The target is a bacterial DUF427 domain-containing protein: MINKTEPESVWDYPRPPRMEPTPRHLRIVHGGIVIAETSQSLRILETSHPPVYYIPQSDIAMKHIVPSAKRSSFCEWKGSADYWNIVINDAVVRDAAWSYPKPTGSFAALKDHLAFYASRVDECYVDGEKVQPQPGDFYGGWITSHVRGPFKGPPGTMGW

The starting design is a 65-residue minibinder: QMSRAELIRRMEEMIRRLERRGDENKYEIQNLRQLLDRLKRGESMSPELMEVLQEMVESFMSRPQ

Structure prediction before any mutation:
């Protein structure tokens, strides 16, 4: 992709999705705790969606990550997703994250990575910029100034 | 609603099943043991945390081994 002089259009992203490593610095904070911090994540790019970042477990405070009772969901490109809660002392964030334990095809590198819903934690950052969550509680894309929409998520965009 | 004693027993069984699988990722087991230890000490836990733990063990136990 072109360097940082111009925002990426999510409408230039491919379908089926592409996975690529990114050196961008990510940080997730909830309940005063740094849940994750990394410069070695993978991002998934798909037409109309802001990037979804997958963080290696080695860069996550996994002591706060507890299995969710939510049943696995299926993605035709990546396989079955499992869901995770965040637990900090007595506080719970339900279904805050997901992972693909057996990612299929070109997404094999997602193994042992988690992605987080920015709408369900206090703060997420990309290169120090606070993330705006993708609209719609169903999607987990992270919006920052280096990407531009319009983004899938609001009412009327289901076909995008 | 599951009693605390029943939740403890089911979390112990869940941990035993995870250990038998030989999972390379040990974080899940470690975190469950810490939560189990809190339950065994009689720590007060919020209703939401208790509900989440109950839902977790029920979901896990309903799966084939």
């Amino acid at each position: 992709m072109i360097n940082k002089t111009e925002p990426e259009s999510v409408w230039d992203y491919p379908r089926p999705p592409r996975m690529e490593p990114t050196p961008r610095h990510l940080r997730i904070v909830h309940g005063g705790i740094v849940i994750a911090e990394t410069s070695q994540s993978l991002r998934i790019l798909e037409t109309s969606h802001p990037p979804v970042y997958y963080i290696p477990q080695s860069d996550i405070a996994m002591k706060h990550i507890v299995p969710s009772a939510k049943r696995s969901s299926f993605c035709e490109w990546k396989g079955s997703a499992d869901y995770w809660n965040i637990v900090i002392n007595d506080a719970v964030v339900r279904d805050a994250a997901w992972s693909y334990p057996k990612p299929t095809g070109s997404f094999a590198a997602l193994k042992d990575h988690l992605a987080f819903y920015a709408s369900r934690v206090d703060e997420c950052y990309v290169d120090g910029e606070k993330v705006q969550p993708q609209p719609g509680d169903f999607y987990g894309g992270w919006i920052t100034s280096h990407v531009r929409g319009p983004f899938k998520g609001p009412p009327g965009t289901m076909g995008w | 609603q599951m009693s605390r004693a029943e939740l403890i027993r089911r979390m112990e069984e869940m941990i035993r099943r995870l250990e038998r699988r030989g999972d390379e990722n040990k974080y899940e087991i470690q975190n469950l043991r810490q939560l189990l230890d809190r339950l065994k000490r009689g720590e007060s836990m919020s209703p939401e945390l208790m509900e989440v733990l109950q839902e977790m063990v029920e979901s896990f136990m309903s799966r084939p081994q």

The site is a patch of strands and loops beside a short helical stretch. The binder's second helix lies against target residues Met62, Lys63, Ile65, Val66, Pro67 and Trp84. The following loop meets the target's Asp90, and the third helix covers its Val87, Val92, Arg94 and Ala69. All structures and outcomes here are computed, and none comes from a binding measurement.

The first design is N31L+L35I, on the second helix. Binder Asn31 hydrogen-bonds to the target backbone at Met62 and Ile65, while Leu35 rests on target Val66. The pair underperforms the start badly in silico. Leu31 still touches the target, but its side chain cannot form hydrogen bonds, and Ile35 only grazes Val66. Either loss could matter.

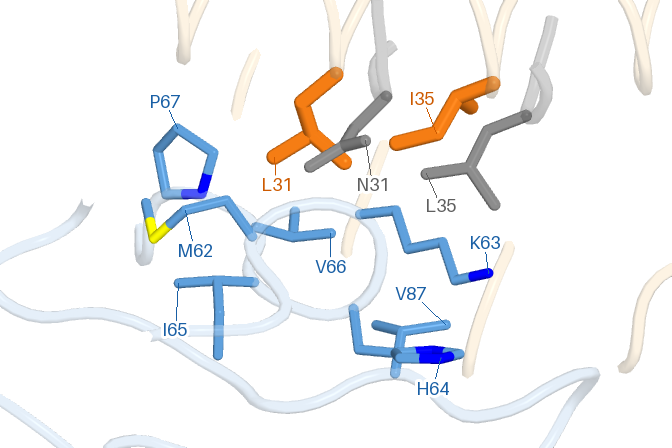
N31L+L35I near target Met62, Ile65 and Val66, with old side chains gray, new ones orange and target residues blue. Only one of the repeated predictions is pictured each time, with dashes for its possible hydrogen bonds; only those that persist from model to model count as bonds in the text.

R38S+V52A shortens Arg38, which hydrogen-bonds to the backbone of target Asn89, and Val52, which sits against target Val92 and Arg94. This is predicted to be very damaging. No reliable binding arrangement emerges, so there are no new contacts to interpret.

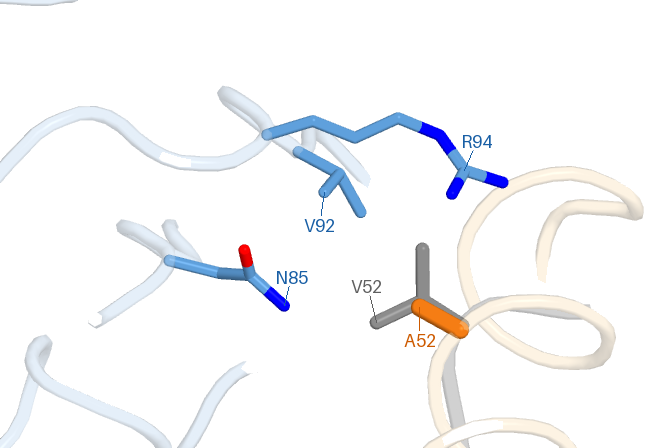
V52A laid onto the earlier pose, beside target Asn85, Val92 and Arg94.

In N25P+V52I+V57A, only Val52 starts with steady contacts, again to target Val92 and Arg94. The design underperforms in silico. Ile52 keeps both partners, but binder Ser59 loses its hydrogen bond to the backbone of target Ala69, perhaps because the third helix shifts.

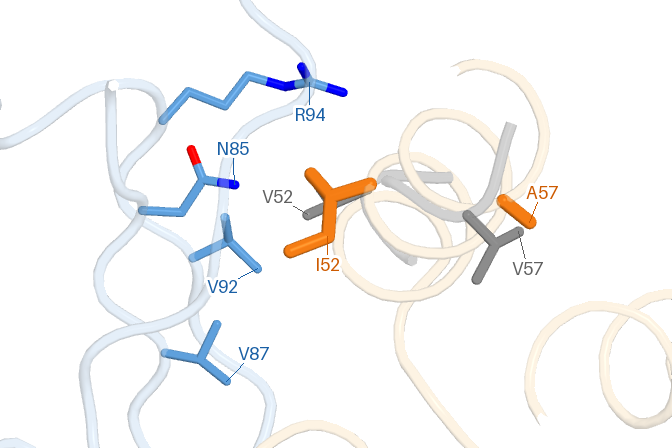
V52I+V57A with target Val87, Val92 and Arg94.

Y27I+E48Q+S59Y changes Tyr27, which lies on target Met62; Glu48, which forms a salt bridge with target Arg94; and Ser59, the partner of target Ala69. The combination is predicted to be very harmful. Ile27 stays on Met62, but neutral Gln48 hardly reaches the target, and Tyr59 leans on target Ala69 and Arg71 without the hydrogen bond. The lost polar links are a plausible cause.

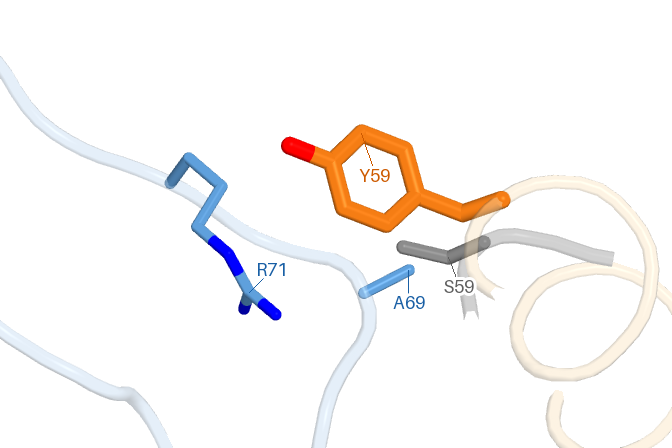
S59Y beside target Ala69 and Arg71.

V52D+E55D puts aspartates on the third helix, where Val52 touches target Val92 and Glu55 pairs with target Arg94. In silico it underperforms by a wide margin, and the binder cannot be placed with confidence. A charge against valine's nonpolar side chain is probably costly, though the shorter acid at 55 may contribute.

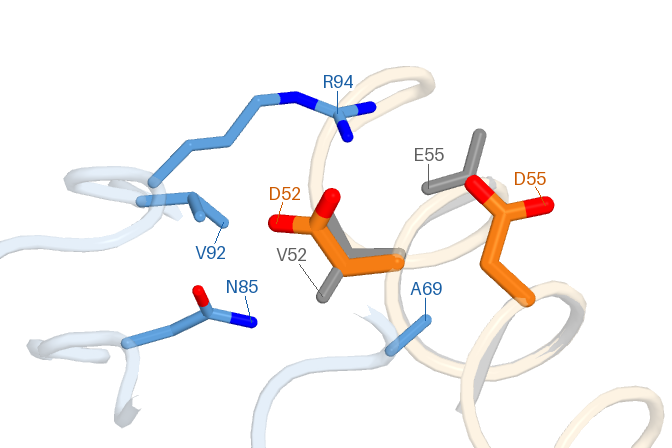
V52D+E55D laid onto the earlier pose, near target Val92 and Arg94.

S44Q+M45L+E48L alters two loop residues that just brush target Asp90, along with Glu48, which contacts target Val92 and Arg94. It is predicted to be highly damaging. The loop contacts stay marginal, and Leu48 keeps only Val92. Removing a negative charge near Arg94 may be the problem.

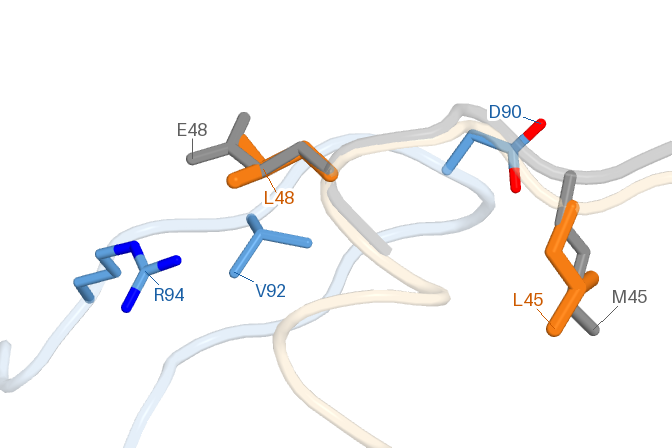
E48L+M45L with target Asp90, Val92 and Arg94.

Still working from the start, L35Y+V52I+S59E replaces Leu35 on target Val66, Val52 on target Val92 and Arg94, and Ser59 on target Ala69. It outperforms the start in silico and becomes the best design so far, so all three mutations carry forward. Tyr35 stays on Val66, Ile52 lies against target Asn85 and Val92, and Glu59 touches Ala69 without a hydrogen bond. Larger side chains may cover these strands better, but no single mutation can take the credit, and V52I also appears in an earlier design that underperforms.

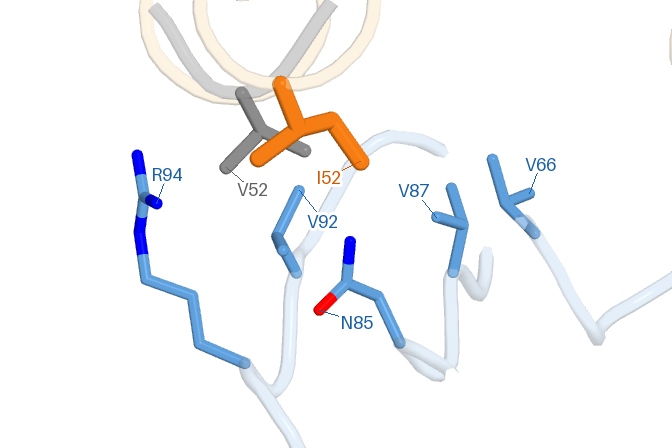
V52I among target Val66, Asn85, Val92 and Arg94.

Q1N+E48D shortens Gln1, which has no steady target contact, and Glu48, the neighbor of target Val92 and Arg94. The pair is predicted to be harmless, with no real gain, and is not kept. Asp48 holds on to Val92 but loses the salt bridge. That bridge therefore looks dispensable, at least while the position stays acidic.

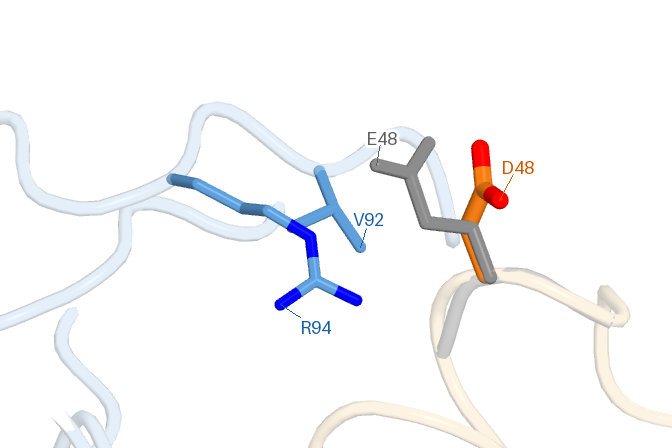
E48D beside target Val92 and Arg94.

E48D+E55D shortens two glutamates that both pair with target Arg94. This design underperforms the best so far in silico. Asp48 again touches only target Val92, while Asp55 keeps its bridge. Since E48D appears tolerated in the previous design, suspicion falls on E55D, whose shorter arm may reach Arg94 less comfortably.

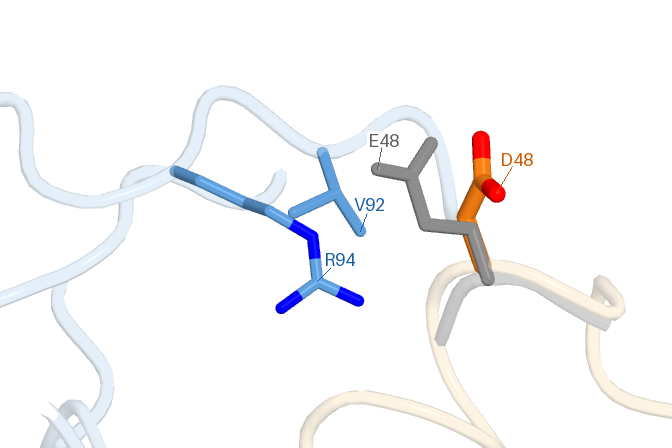
E48D with target Val92 and Arg94.

Next comes Y27H+S46N. Binder Tyr27 now spans target Gln57 and Met62, and Ser46 ties the loop to target Asp90 with hydrogen bonds. The change is predicted to be strongly harmful. His27 keeps only Met62, and Asn46 touches Asp90 without those bonds, which suggests that the small serine fits this spot better.

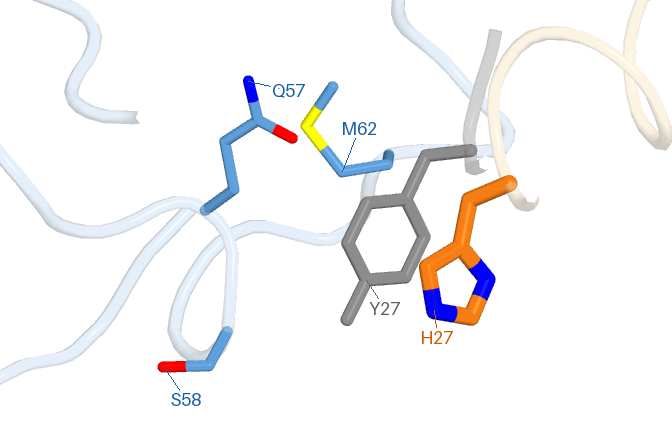
Y27H near target Gln57, Ser58 and Met62.

Y27A+E28A trims the same tyrosine along with Glu28, which lies against target Pro67 and Trp84. The pair is predicted to be tolerated, about level with the best design so far, and is not adopted. Ala27 still reaches target Met62, Ala28 retains both partners, and binder Asn25 gains contact with Trp84. Long side chains seem unnecessary here, although one mutation could be offsetting the other.

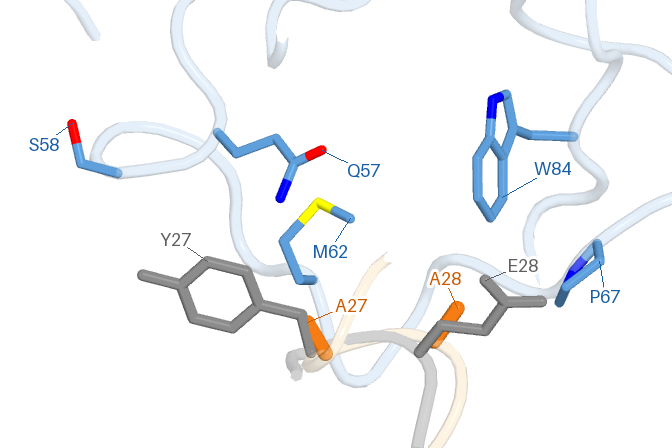
Y27A+E28A with target Gln57, Met62, Pro67 and Trp84.

N31Y+L49V+M56Y involves both contact helices. Asn31 at this stage bonds to the target backbone at Lys63 and Ile65, Leu49 touches target Val87 and Asp90, and Met56 rests on target Pro67. The design underperforms severely in silico. Tyr31 loses the backbone bonds and Val49 loses Val87, while Tyr56 adds target Ser68. As with N31L, giving up the asparagine's hydrogen bonds is a likely cost.

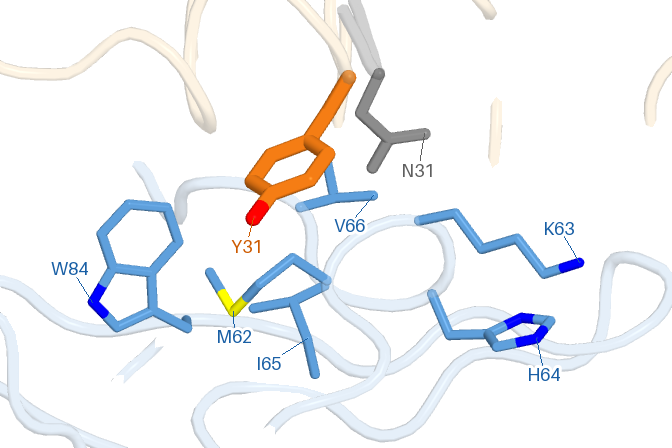
N31Y beside target Met62, Lys63 and Ile65.

L49I+E55D reshapes Leu49, on target Val87 and Asp90, and shortens Glu55, paired with target Arg94. Together they are predicted to be very damaging. Asp55 keeps the bridge, but Ile49 loses Asp90, and so do binder Arg38's salt bridge and Ser46's backbone hydrogen bond. Branching close to the backbone at 49 may unsettle this cluster, adding to any cost of E55D.

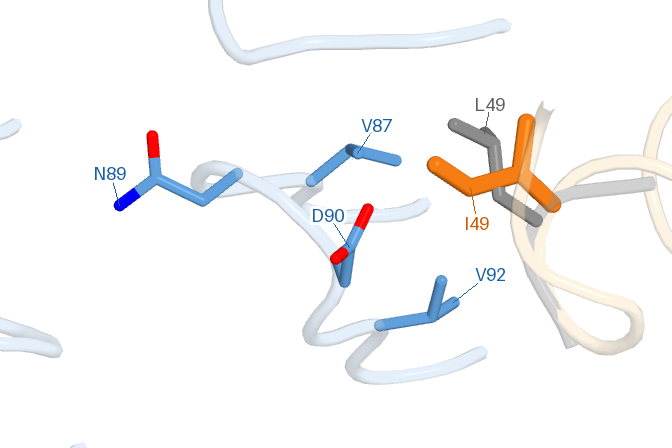
L49I among target Val87, Asp90 and Val92.

Y27H+E28D+E48W changes Tyr27 on target Gln57 and Met62, Glu28 on target Pro67 and Trp84, and Glu48 on target Val92 and Arg94. It greatly underperforms in silico. The modelled complex is too uncertain for contacts to explain why.

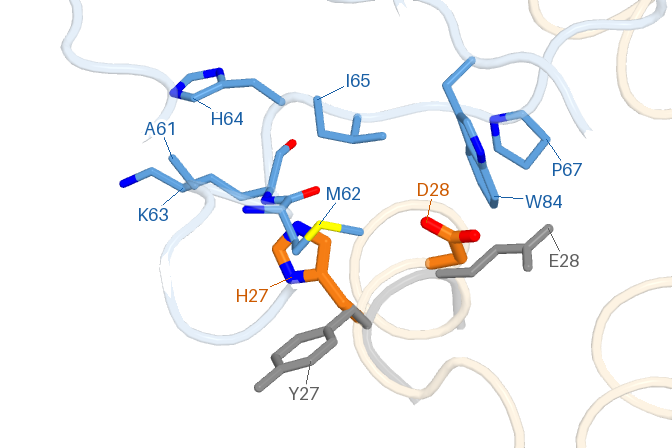
Y27H+E28D laid onto the earlier pose, near target Met62, Pro67 and Trp84.

E48D+M56F shortens Glu48, by target Val92 and Arg94, and replaces Met56, on target Pro67. This is predicted to be advantageous, and both mutations join the best design so far. Asp48 keeps only Val92, Phe56 covers target Pro67 and Ser68, and binder Leu32 now meets Pro67 too. Because E48D looked neutral earlier, phenylalanine is the likelier source of the gain. Aromatic faces often sit well against proline rings, though Tyr56 made the same contacts without rescuing its design.

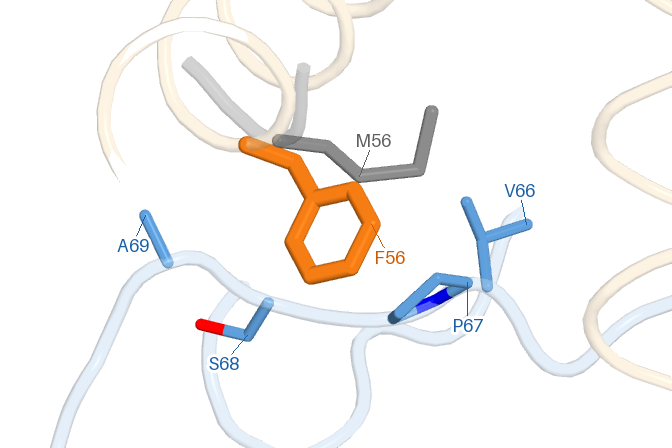
M56F beside target Val66, Pro67, Ser68 and Ala69.

E28A+S44Q revisits Glu28, against target Pro67 and Trp84, and Ser44, which skims target Asp90. The pair outperforms the best design so far in silico and is carried forward. Both positions keep the same partners, so contacts alone do not explain the gain. Alanine favors helices and may suit those nonpolar rings better than a charge does, but Gln44 could also contribute.

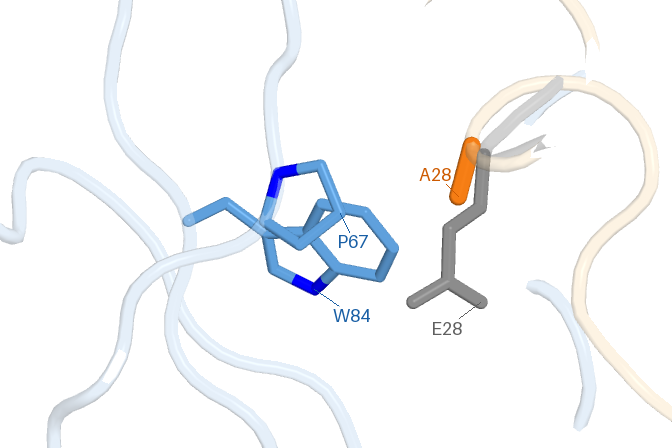
E28A against target Pro67 and Trp84.

N25I+R33K changes loop residue Asn25, which now hydrogen-bonds to target Gln57 and touches target Trp84, and Arg33, which has no steady target partner. The result is predicted to be very harmful. Neither new residue holds a contact, and binder Tyr27 loses Gln57 as well, suggesting that Asn25 secures this edge of the interface.

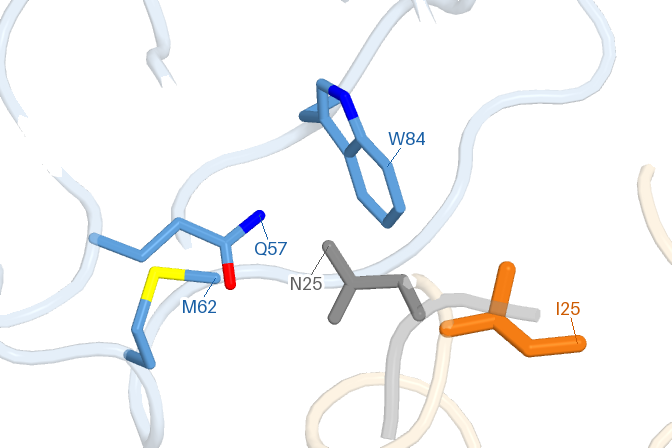
N25I near target Gln57, Met62 and Trp84.

Q1N+N25I makes the same swap beside target Gln57 and Trp84, paired with a change at the binder's noncontacting first residue. It underperforms heavily in silico. Ile25 does touch Trp84 here, so nonpolar contact apparently cannot replace the hydrogen bond.

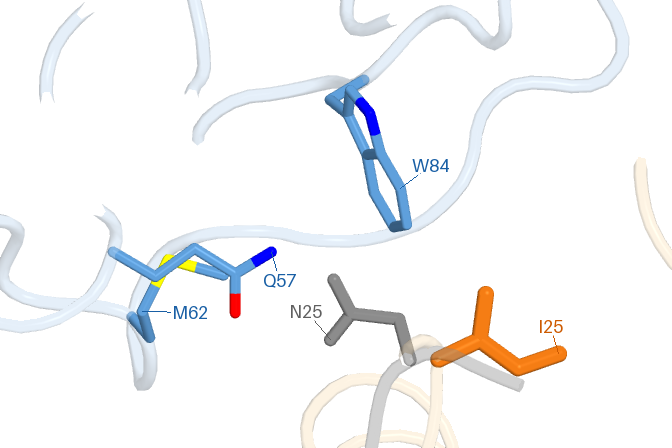
N25I with target Gln57, Met62 and Trp84.

R21K+N25I replaces Asn25, the partner of target Gln57 and Trp84, together with Arg21, a first-helix residue without steady target contact. This too is predicted to be highly damaging. Lys21 stays out of the interface, and Ile25 keeps only Trp84. Large losses alongside three different mild mutations point to N25I, probably through the missing bond to Gln57.

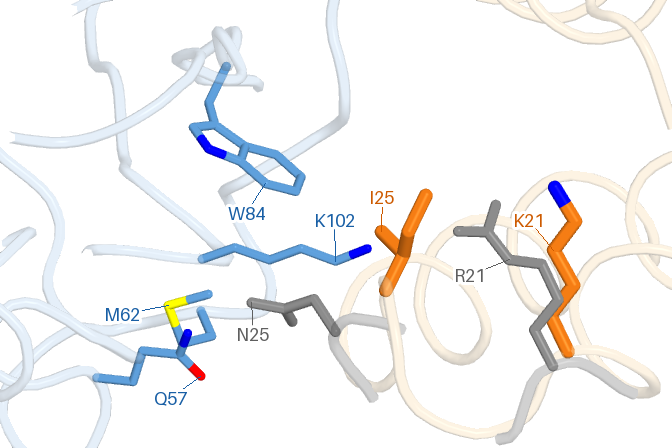
R21K+N25I with target Gln57, Trp84 and Lys102.

The best design overall carries E28A+L35Y+S44Q+E48D+V52I+M56F+S59E. It far outperforms the start in silico, and its interface is predicted with confidence. Its sequence is: QMSRAELIRRMEEMIRRLERRGDENKYAIQNLRQYLDRLKRGEQMSPDLMEILQEFVEEFMSRPQ

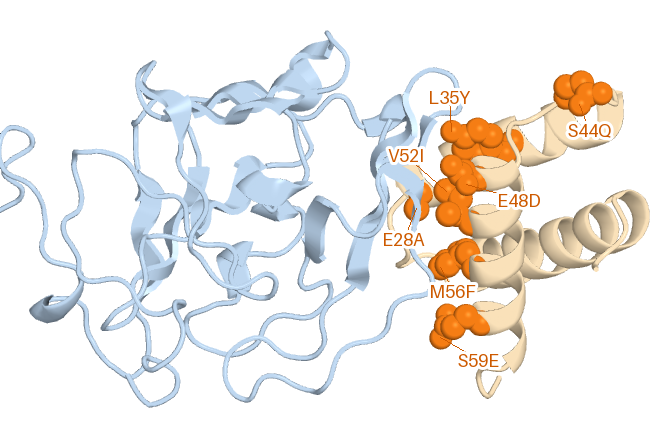
The final complex, with the target pale blue, the binder pale orange and side chains that differ from the start as orange spheres.

Against this target, the predictions favor small polar anchors around a nonpolar center. The binder's anchors are Asn25 for target Gln57, Asn31 for the target backbone at Met62 and Ile65, and Ser46 for target Asp90, with the clearest evidence for Asn25. In the center, they favor Ala28 and Phe56 around target Pro67, Tyr35 on target Val66, Leu49 on target Val87 and Ile52 on target Val92, although these preferences come from combined mutations. Acids complete the surface: Glu51 and Glu55 pair with target Arg94, Glu59 pairs with target Arg71 in the final model, and position 48 accepts either glutamate or aspartate.

The predictions argue against trading the anchoring asparagines for hydrophobic residues, putting alanine or aspartate at binder position 52, using valine or isoleucine at 49, shortening Glu55, or removing the negative charge at 48.